The target was a STAS domain-containing protein from Streptomyces, with this sequence: MNISTFVVGYTAAIFPHGDIDHEALPALRAASDALPPDVRTVTWAMDQVPFMDTTALHLLHEQRTAARHRGRTLFVRGLRPQHHRLLTVAASVSPTMDFLALNRCR

The binder was a nanobody (VHH), numbered here sequentially along its chain, and it began as: EVQLVESGGGVVQPGGSLRLSCAASGFTFSNFLMAWYRQAAGIERELIASIDRYGWKLYVDSVKGRFTISRDNSENTMYLQMNSLRAEDTGLYYCARFGLREGENDYWGQGTLVTVSS

Folding the sequences together gives this model.
């Protein structure tokens, strides 16, 4: 999985390229962990992710928790229809799994 | 043809236990997100638990700690272990297969009835 990262000022964007599954997790975590400590806003841009399974739910949950501990605001954008379907199912089971609330494009 | 056949429903007293099974055929079971729904009389079908191809589980708050979803990919079967049953758990329990990829359909079983009554 290729991951592009951009940092401008206190804002970072992470662009995964490829499917998000269990094999993608280590690289995605590493990209987030490598962000400069002064970053205050992190956006996960999903435009180049053709498919994600429930592994993405685990990732989003842990990244939101980590962002709160670091004083960062977390957003997602570029969600495809397949992503919306998965995230809607997750939101149906629990408010803590409502990751559509992170969507920057209202 | 995709088929989902639920079994294991019945009548049980409050505090009792039941184990539901969903036998799947007509598709590659191990590749799909599977779920249990329940429907009480006069209410829309509600998602209560799901399990993905890797065994990751999600539950609604009302069943957390009481219900356990599981799957056996070698037997093409999903299970729901229901403990500490309450009257509010009464309903028709459906097995479901979700289509996560474009062009994949959702499928539902016929349901198995669970009645919790004293």
């Amino acid at each position: 999985m290729n991951i592009s990262t951009f940092v401008v000022g206190y804002t970072a964007a992470i662009f995964p390229h490829g499917d998000i599954d269990h094999e993608a997790l280590p690289a995605l975590r590493a990209a987030s962990d490598a962000l400069p400590p002064d970053v205050r806003t992190v956006t996960w841009a999903m435009d180049q992710v053709p498919f994600m399974d429930t592994t993405a739910l685990h990732l989003l949950h842990e990244q939101r928790t980590a962002a709160r501990h670091r004083g960062r605001t977390l957003f997602v954008r570029g969600l495809r229809p397949q992503h919306h379907r998965l995230l809607t199912v997750a939101a149906s089971v629990s408010p803590t799994m409502d990751f559509l609330a992170l969507n920057r494009c209202r | 043809e995709v088929q989902l056949v639920e079994s294991g429903g019945g009548v049980v007293q409050p505090g009792g236990s039941l184990r539901l099974s969903c036998a799947a055929s007509g598709f590659t079971f191990s590749n799909f997100l599977m779920a249990w729904y329940r429907q009480a009389a006069g209410i829309e079908r509600e998602l209560i638990a799901s399990i993905d191809r890797y065994g990751w589980k999600l539950y609604v708050d009302s069943v957390k700690g009481r219900f356990t979803i599981s799957r056996d990919n070698s037997e093409n079967t999903m299970y729901l272990q229901m403990n500490s049953l309450r009257a509010e758990d009464t309903g028709l329990y459906y097995c479901a297969r979700f289509g996560l990829r474009e062009g994949e359909n959702d499928y539902w079983g016929q349901g198995t009835l669970v009645t919790v009554s004293s």

Every structure and binding effect described here was predicted by computation, and none was measured in a laboratory.

The first step, Y54L, was predicted to diminish binding. Tyr54, in the nanobody's CDR2 loop, had rested against the target's His22 and Asp53 and formed a hydrogen bond with that aspartate. Leucine is hydrophobic but offers neither a flat ring nor a hydroxyl, and the loss of either may have mattered. The variant could not be placed on the target with confidence, so its new contacts were unknown.

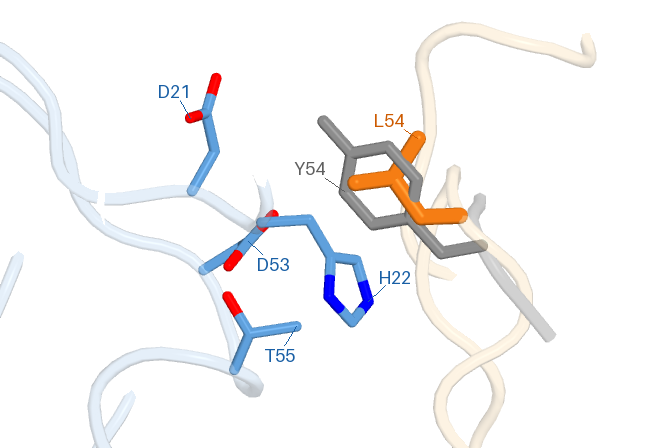
Y54L is shown near target Asp21, His22, Asp53 and Thr55, with the old side chain in gray, the new one in orange and the target's residues in blue. Dashes in these pictures mark polar contacts in a single prediction; only those that persist from model to model count as bonds in the text.

Y54T, at the same position, also came out behind in the prediction. Threonine does carry a hydroxyl, but close to the backbone, probably too far back to reach the target's Asp53 as tyrosine had. With no dependable complex to inspect, this only suggested that a hydroxyl alone could not replace the whole side chain.

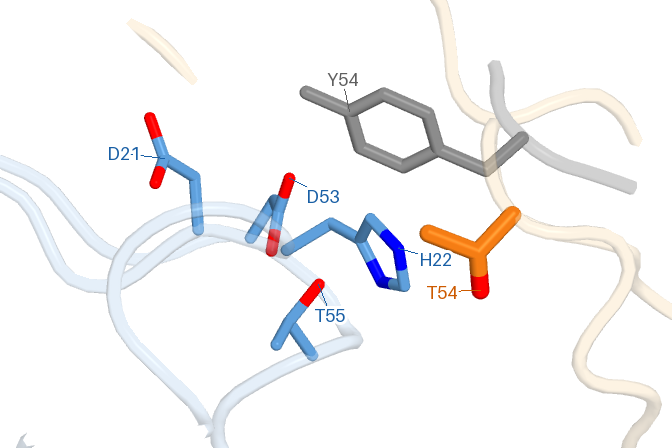
Y54T is shown beside target Asp21, His22, Asp53 and Thr55.

In CDR3, R101T was predicted to be deleterious. The binder's Arg101 had lain against the target's Phe51, a pairing that suits arginine because its long stem and flat, charged tip can both cover an aromatic ring. Short, branched threonine seemed poorly equipped for that, although its placement remained uncertain.

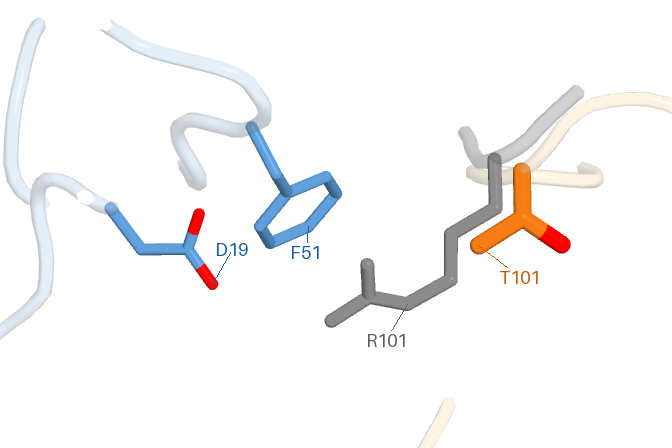
R101T is overlaid on the parent's pose, near target Asp19 and Phe51.

With R101L, the nanobody was less likely to bind, by the model. Leucine is a common partner for phenylalanine, yet no reliable binding arrangement emerged. The contact with the target's Phe51 may therefore have depended on arginine's reach or charge as well as its hydrocarbon surface.

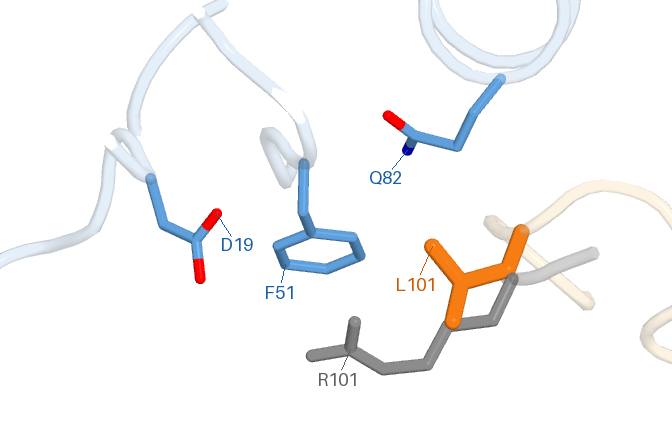
R101L appears with target Asp19, Phe51 and Gln82.

The next step combined D52L/Y54R/Y59L in CDR2, and the variant was predicted to bind more weakly. The binder's Asp52 had nestled against the target's Thr54 and hydrogen-bonded to it, which a leucine side chain cannot do. The binder also gave up the Tyr54 ring beside the target's His22 and Asp53, along with Tyr59, which had only grazed the target's Val93. The new complex was unresolved, and the three effects could not be separated.

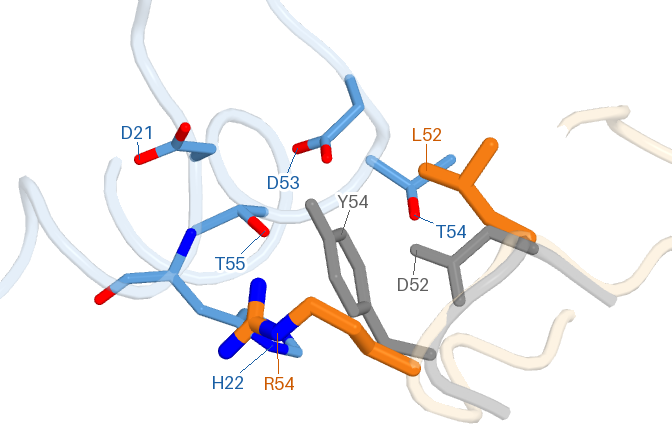
Y54R and D52L are superimposed on the parent's pose, by target His22, Asp53 and Thr54.

Y54N/F98Y/D106E was predicted to diminish binding too. Asparagine left binder position 54 polar but took away its ring. In CDR3, Phe98 had brushed the target's Arg85, while Asp106 had formed a salt bridge with it. Glutamate preserved the negative charge on a longer arm, but the modelled structure was too uncertain to show whether the bridge survived.

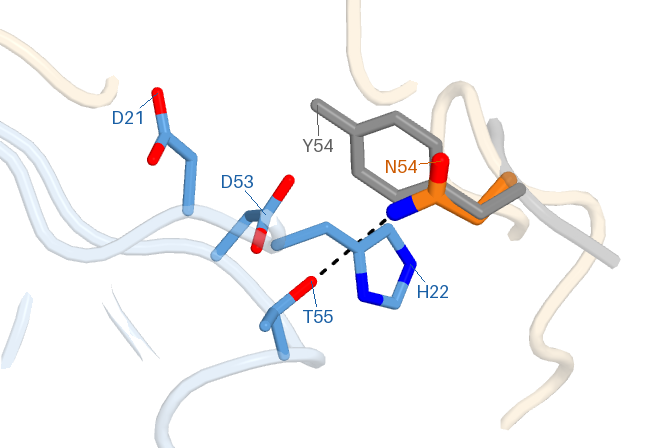
Y54N is drawn with target Asp21, His22, Asp53 and Thr55.

The prediction put Y54S/W56T/L58W behind the parent sequence. The binder's Tyr54 and Trp56 had both leaned on the target's His22, with Trp56 also meeting the target's His58, while the binder's Leu58 had covered the target's Val93 and Met97. Shrinking two aromatic residues plausibly removed useful surface, and tryptophan may have crowded the leucine's site. No trustworthy pose was available to check either idea.

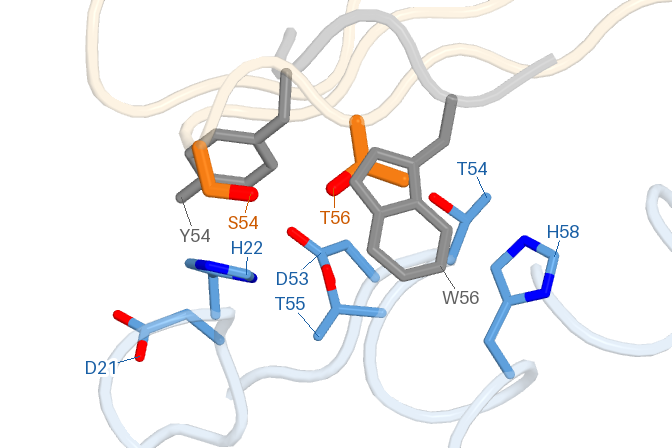
W56T and Y54S are shown with target His22, Asp53, Thr54 and His58.

R101G was predicted to be deleterious. Glycine left no side chain to meet the target's Phe51, and it may also have loosened CDR3. Like threonine and leucine at this position, it yielded no convincing complex, which strengthened the case for arginine.

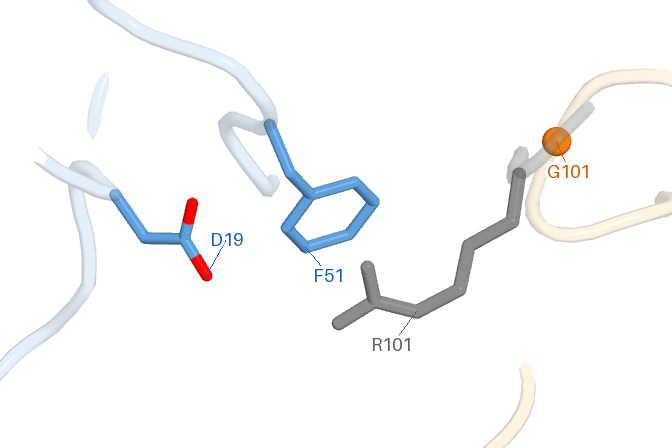
R101G is laid onto the parent's pose, next to target Asp19 and Phe51.

One residue earlier, L100V made the nanobody less likely to bind, by the model. The binder's Leu100 had also been in contact with the target's Phe51. Valine is a carbon shorter and branches right next to the backbone, so it may have fallen short of the target, though its position was not established. The starting design remained the parent sequence.

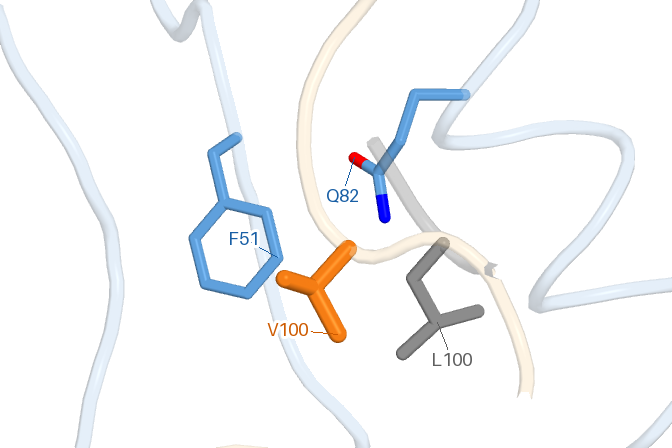
L100V is seen alongside target Phe51 and Gln82.

F98L was predicted to boost binding, and it became part of the parent sequence. Where the binder's Phe98 had skimmed the target's Arg85, Leu98 made an equally faint contact with the target's Val89. Elsewhere, the binder's Tyr54 lost its hydrogen bond to the target's Asp53. These contacts did not explain the gain, although a smaller side chain might have let CDR3 settle more comfortably.

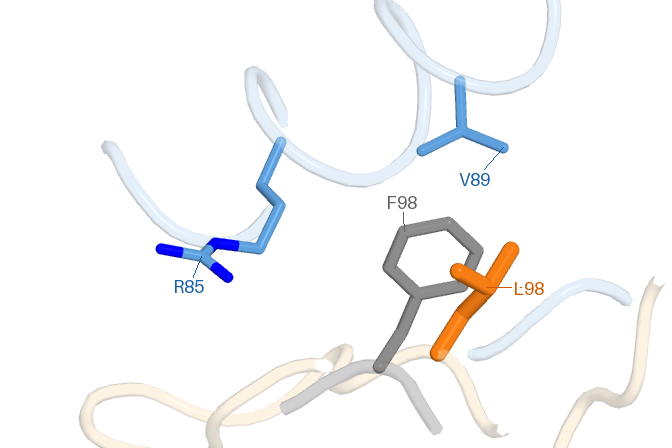
F98L is shown with target Arg85 and Val89.

On that background, L33I in CDR1 came out behind in the prediction. The binder's Leu33 had sat against the target's Thr54. Isoleucine has the same size and similar hydrophobicity but branches closer to the backbone, so shape was the likely difficulty. The model offered no firm placement to confirm this.

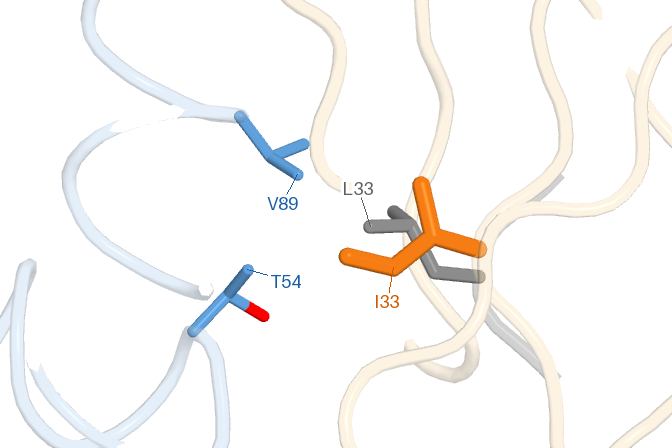
L33I is pictured near target Thr54 and Val89.

The G99E/R101M/E102N variant was predicted to bind far more weakly. The backbone of the binder's Gly99 had hydrogen-bonded to the target's Arg85, and glutamate may not have tolerated the same loop geometry. Methionine removed arginine's charged tip from beside the target's Phe51, whereas the binder's Glu102 had scarcely reached the target's Gln82. The variant had no well-defined pose, and no single substitution could be blamed.

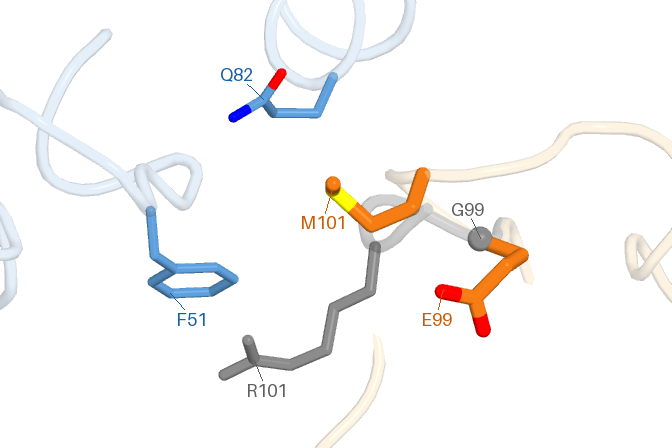
R101M and G99E appear with target Phe51 and Gln82.

L100I/R101E/E102R was predicted to be strongly deleterious. In the current parent sequence, Leu100 lay against the target's Leu86, and its backbone formed a hydrogen bond with the target's Gln82. Isoleucine's branching could have disturbed that fit, while the other substitutions reversed two neighboring charges. Glutamate is also a poor partner for the face of a ring such as the target's Phe51. Without a credible complex, these remained possibilities.

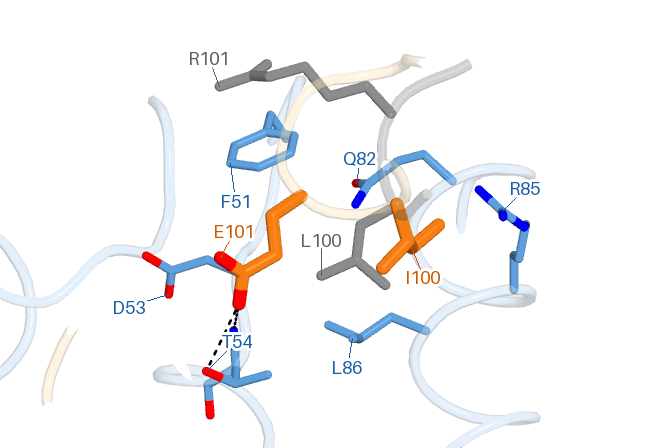
L100I and R101E are drawn among target Phe51, Gln82, Arg85 and Leu86.

D52I left the nanobody much less likely to bind, by the model. This time the binder's Asp52 was replaced alone, and isoleucine could not supply its hydrogen bond to the target's Thr54. Although the variant could not be positioned reliably, the size of the setback suggested that this spot called for a small, polar hydrogen-bond acceptor.

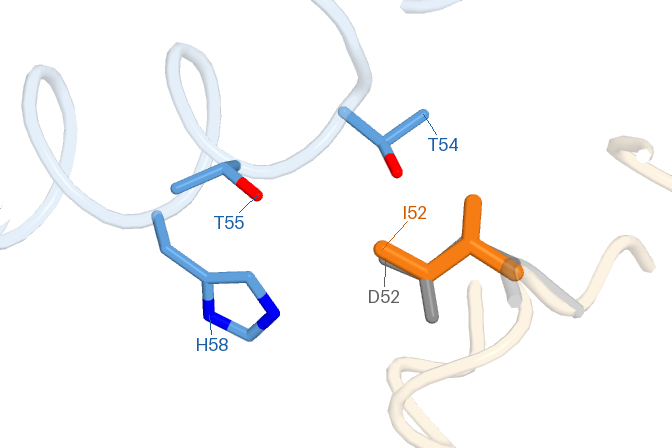
D52I is overlaid on the parent's pose, with target Thr54, Thr55 and His58.

With L100F, the nanobody was predicted to bind more tightly, and the substitution joined F98L in the parent sequence. Phe100 kept the backbone hydrogen bond to the target's Gln82 and spread over the target's Arg85, Leu86 and Val89, where leucine had covered just Leu86. Broader coverage of that helix was a plausible source of the gain. Meanwhile, the binder's Tyr54 regained its hydrogen bond to the target's Asp53, Leu33 eased away from the target's Thr54, and Gly99 lost its backbone bond to the target's Arg85.

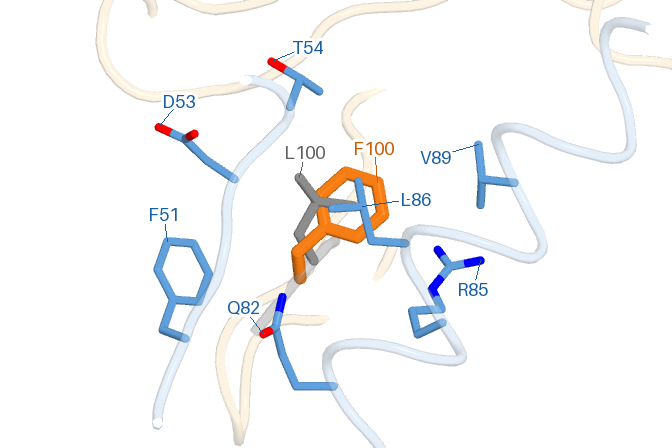
L100F is shown among target Phe51, Gln82, Arg85, Leu86 and Val89.

L98I/R101V/D106Y came out far behind in the prediction. Tyrosine could not reproduce the salt bridge from the binder's Asp106 to the target's Arg85, and valine lacked arginine's reach toward the target's Phe51. The binder's Leu98 had made only glancing contact with the target's Arg85 and Val89. Losing the two charged residues seemed the likelier cause, but the structure was uncertain and the substitutions were not isolated.

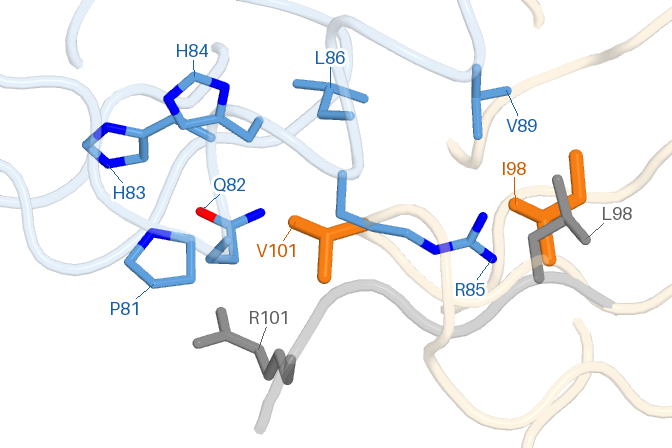
R101V and L98I are superimposed on the parent's pose, near target Gln82, Arg85, Leu86 and Val89.

L33W/F100L/N105R was predicted to be beneficial, and this variant became the parent sequence. The binder's Leu33 had hardly met the target's Thr54, but Trp33 pressed against the target's Thr54, Leu57, Leu86 and Val89, a largely hydrophobic patch well suited to a broad indole ring. The restored Leu100 kept the backbone bond to the target's Gln82 and now lay on the target's Phe51 and Asp53. The binder's Asp52 gained a hydrogen bond to the target's His58, while Arg105, like the asparagine before it, had no lasting contact with the target. Tryptophan appeared to take over part of the surface that Phe100 had covered, but the credit belonged to the three substitutions together.

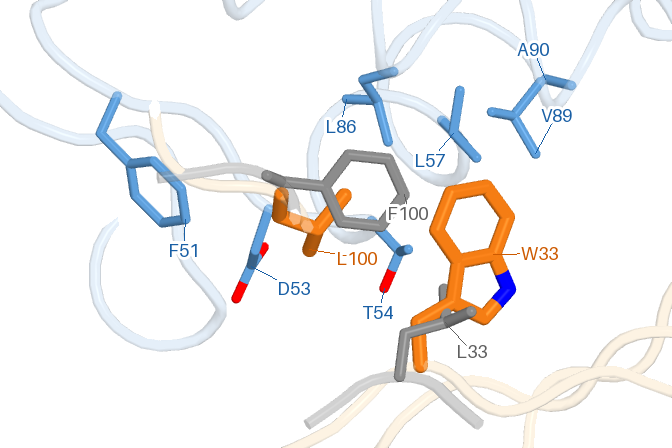
F100L and L33W are seen with target Phe51, Asp53, Thr54, Leu57, Leu86 and Val89.

L98Y was predicted to diminish binding, so leucine stayed. Tyr98 made fuller contact with the target's Val89 than Leu98 had. The binder's Leu47 also gained packing against the target's Val93, and its Tyr54 against the target's Asp53, while its Leu100 lost contact with that aspartate. These changes gave no clear reason for the loss. The result did agree with F98L, in that leucine again outperformed an aromatic residue at this position.

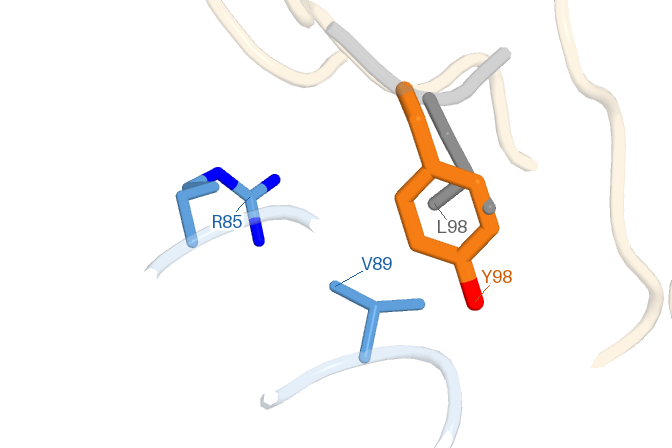
L98Y is pictured with target Arg85 and Val89.

The best design overall thus carried L33W/F98L/N105R, with position 100 back at its original leucine. It was predicted to bind far more tightly than the starting nanobody, and its interface was modelled with confidence.

Its sequence was: EVQLVESGGGVVQPGGSLRLSCAASGFTFSNFWMAWYRQAAGIERELIASIDRYGWKLYVDSVKGRFTISRDNSENTMYLQMNSLRAEDTGLYYCARLGLREGERDYWGQGTLVTVSS

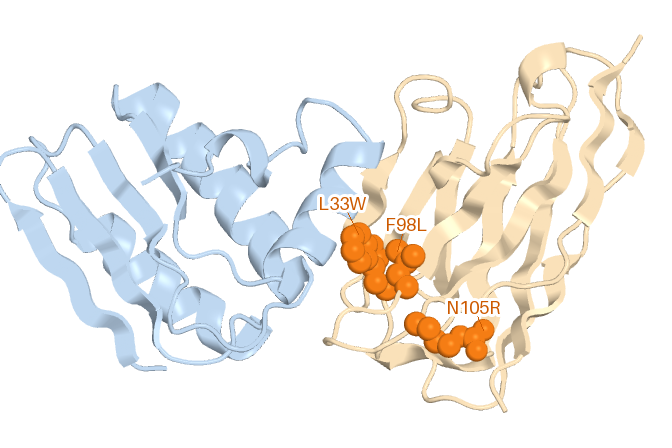
The whole final complex is shown with the target in pale blue, the binder in pale orange and the side chains that differ from the start as orange spheres.

Taken together, the predictions favored a binder that covered the hydrophobic surface of this target's helices and met its polar groups with matching partners. In the best design, Trp33 spanned the target's Thr54, Leu57, Leu86 and Val89, although that tryptophan was never tested alone. The binder's Trp56 lay over the target's Leu57, His58 and Met97, and its Leu58 and Val60 covered the target's Val93.

On the polar side, the predictions favored aspartate at binder position 52 for the target's Thr54 and His58, and tyrosine at 54 for the target's His22 and Asp53. In CDR3, they favored arginine at 101 against the target's Phe51 and leucine at 98. Position 100 suited leucine or phenylalanine, with phenylalanine ahead while position 33 was still leucine. The binder's Asp106 kept its salt bridge to the target's Arg85, though it was only ever replaced alongside other residues.

The predictions argued against trading the binder's Tyr54 or Arg101 for smaller side chains, making position 52 hydrophobic, or putting an aromatic ring at 98. They also disfavored branching next to the backbone, as with isoleucine at 33 and valine at 100.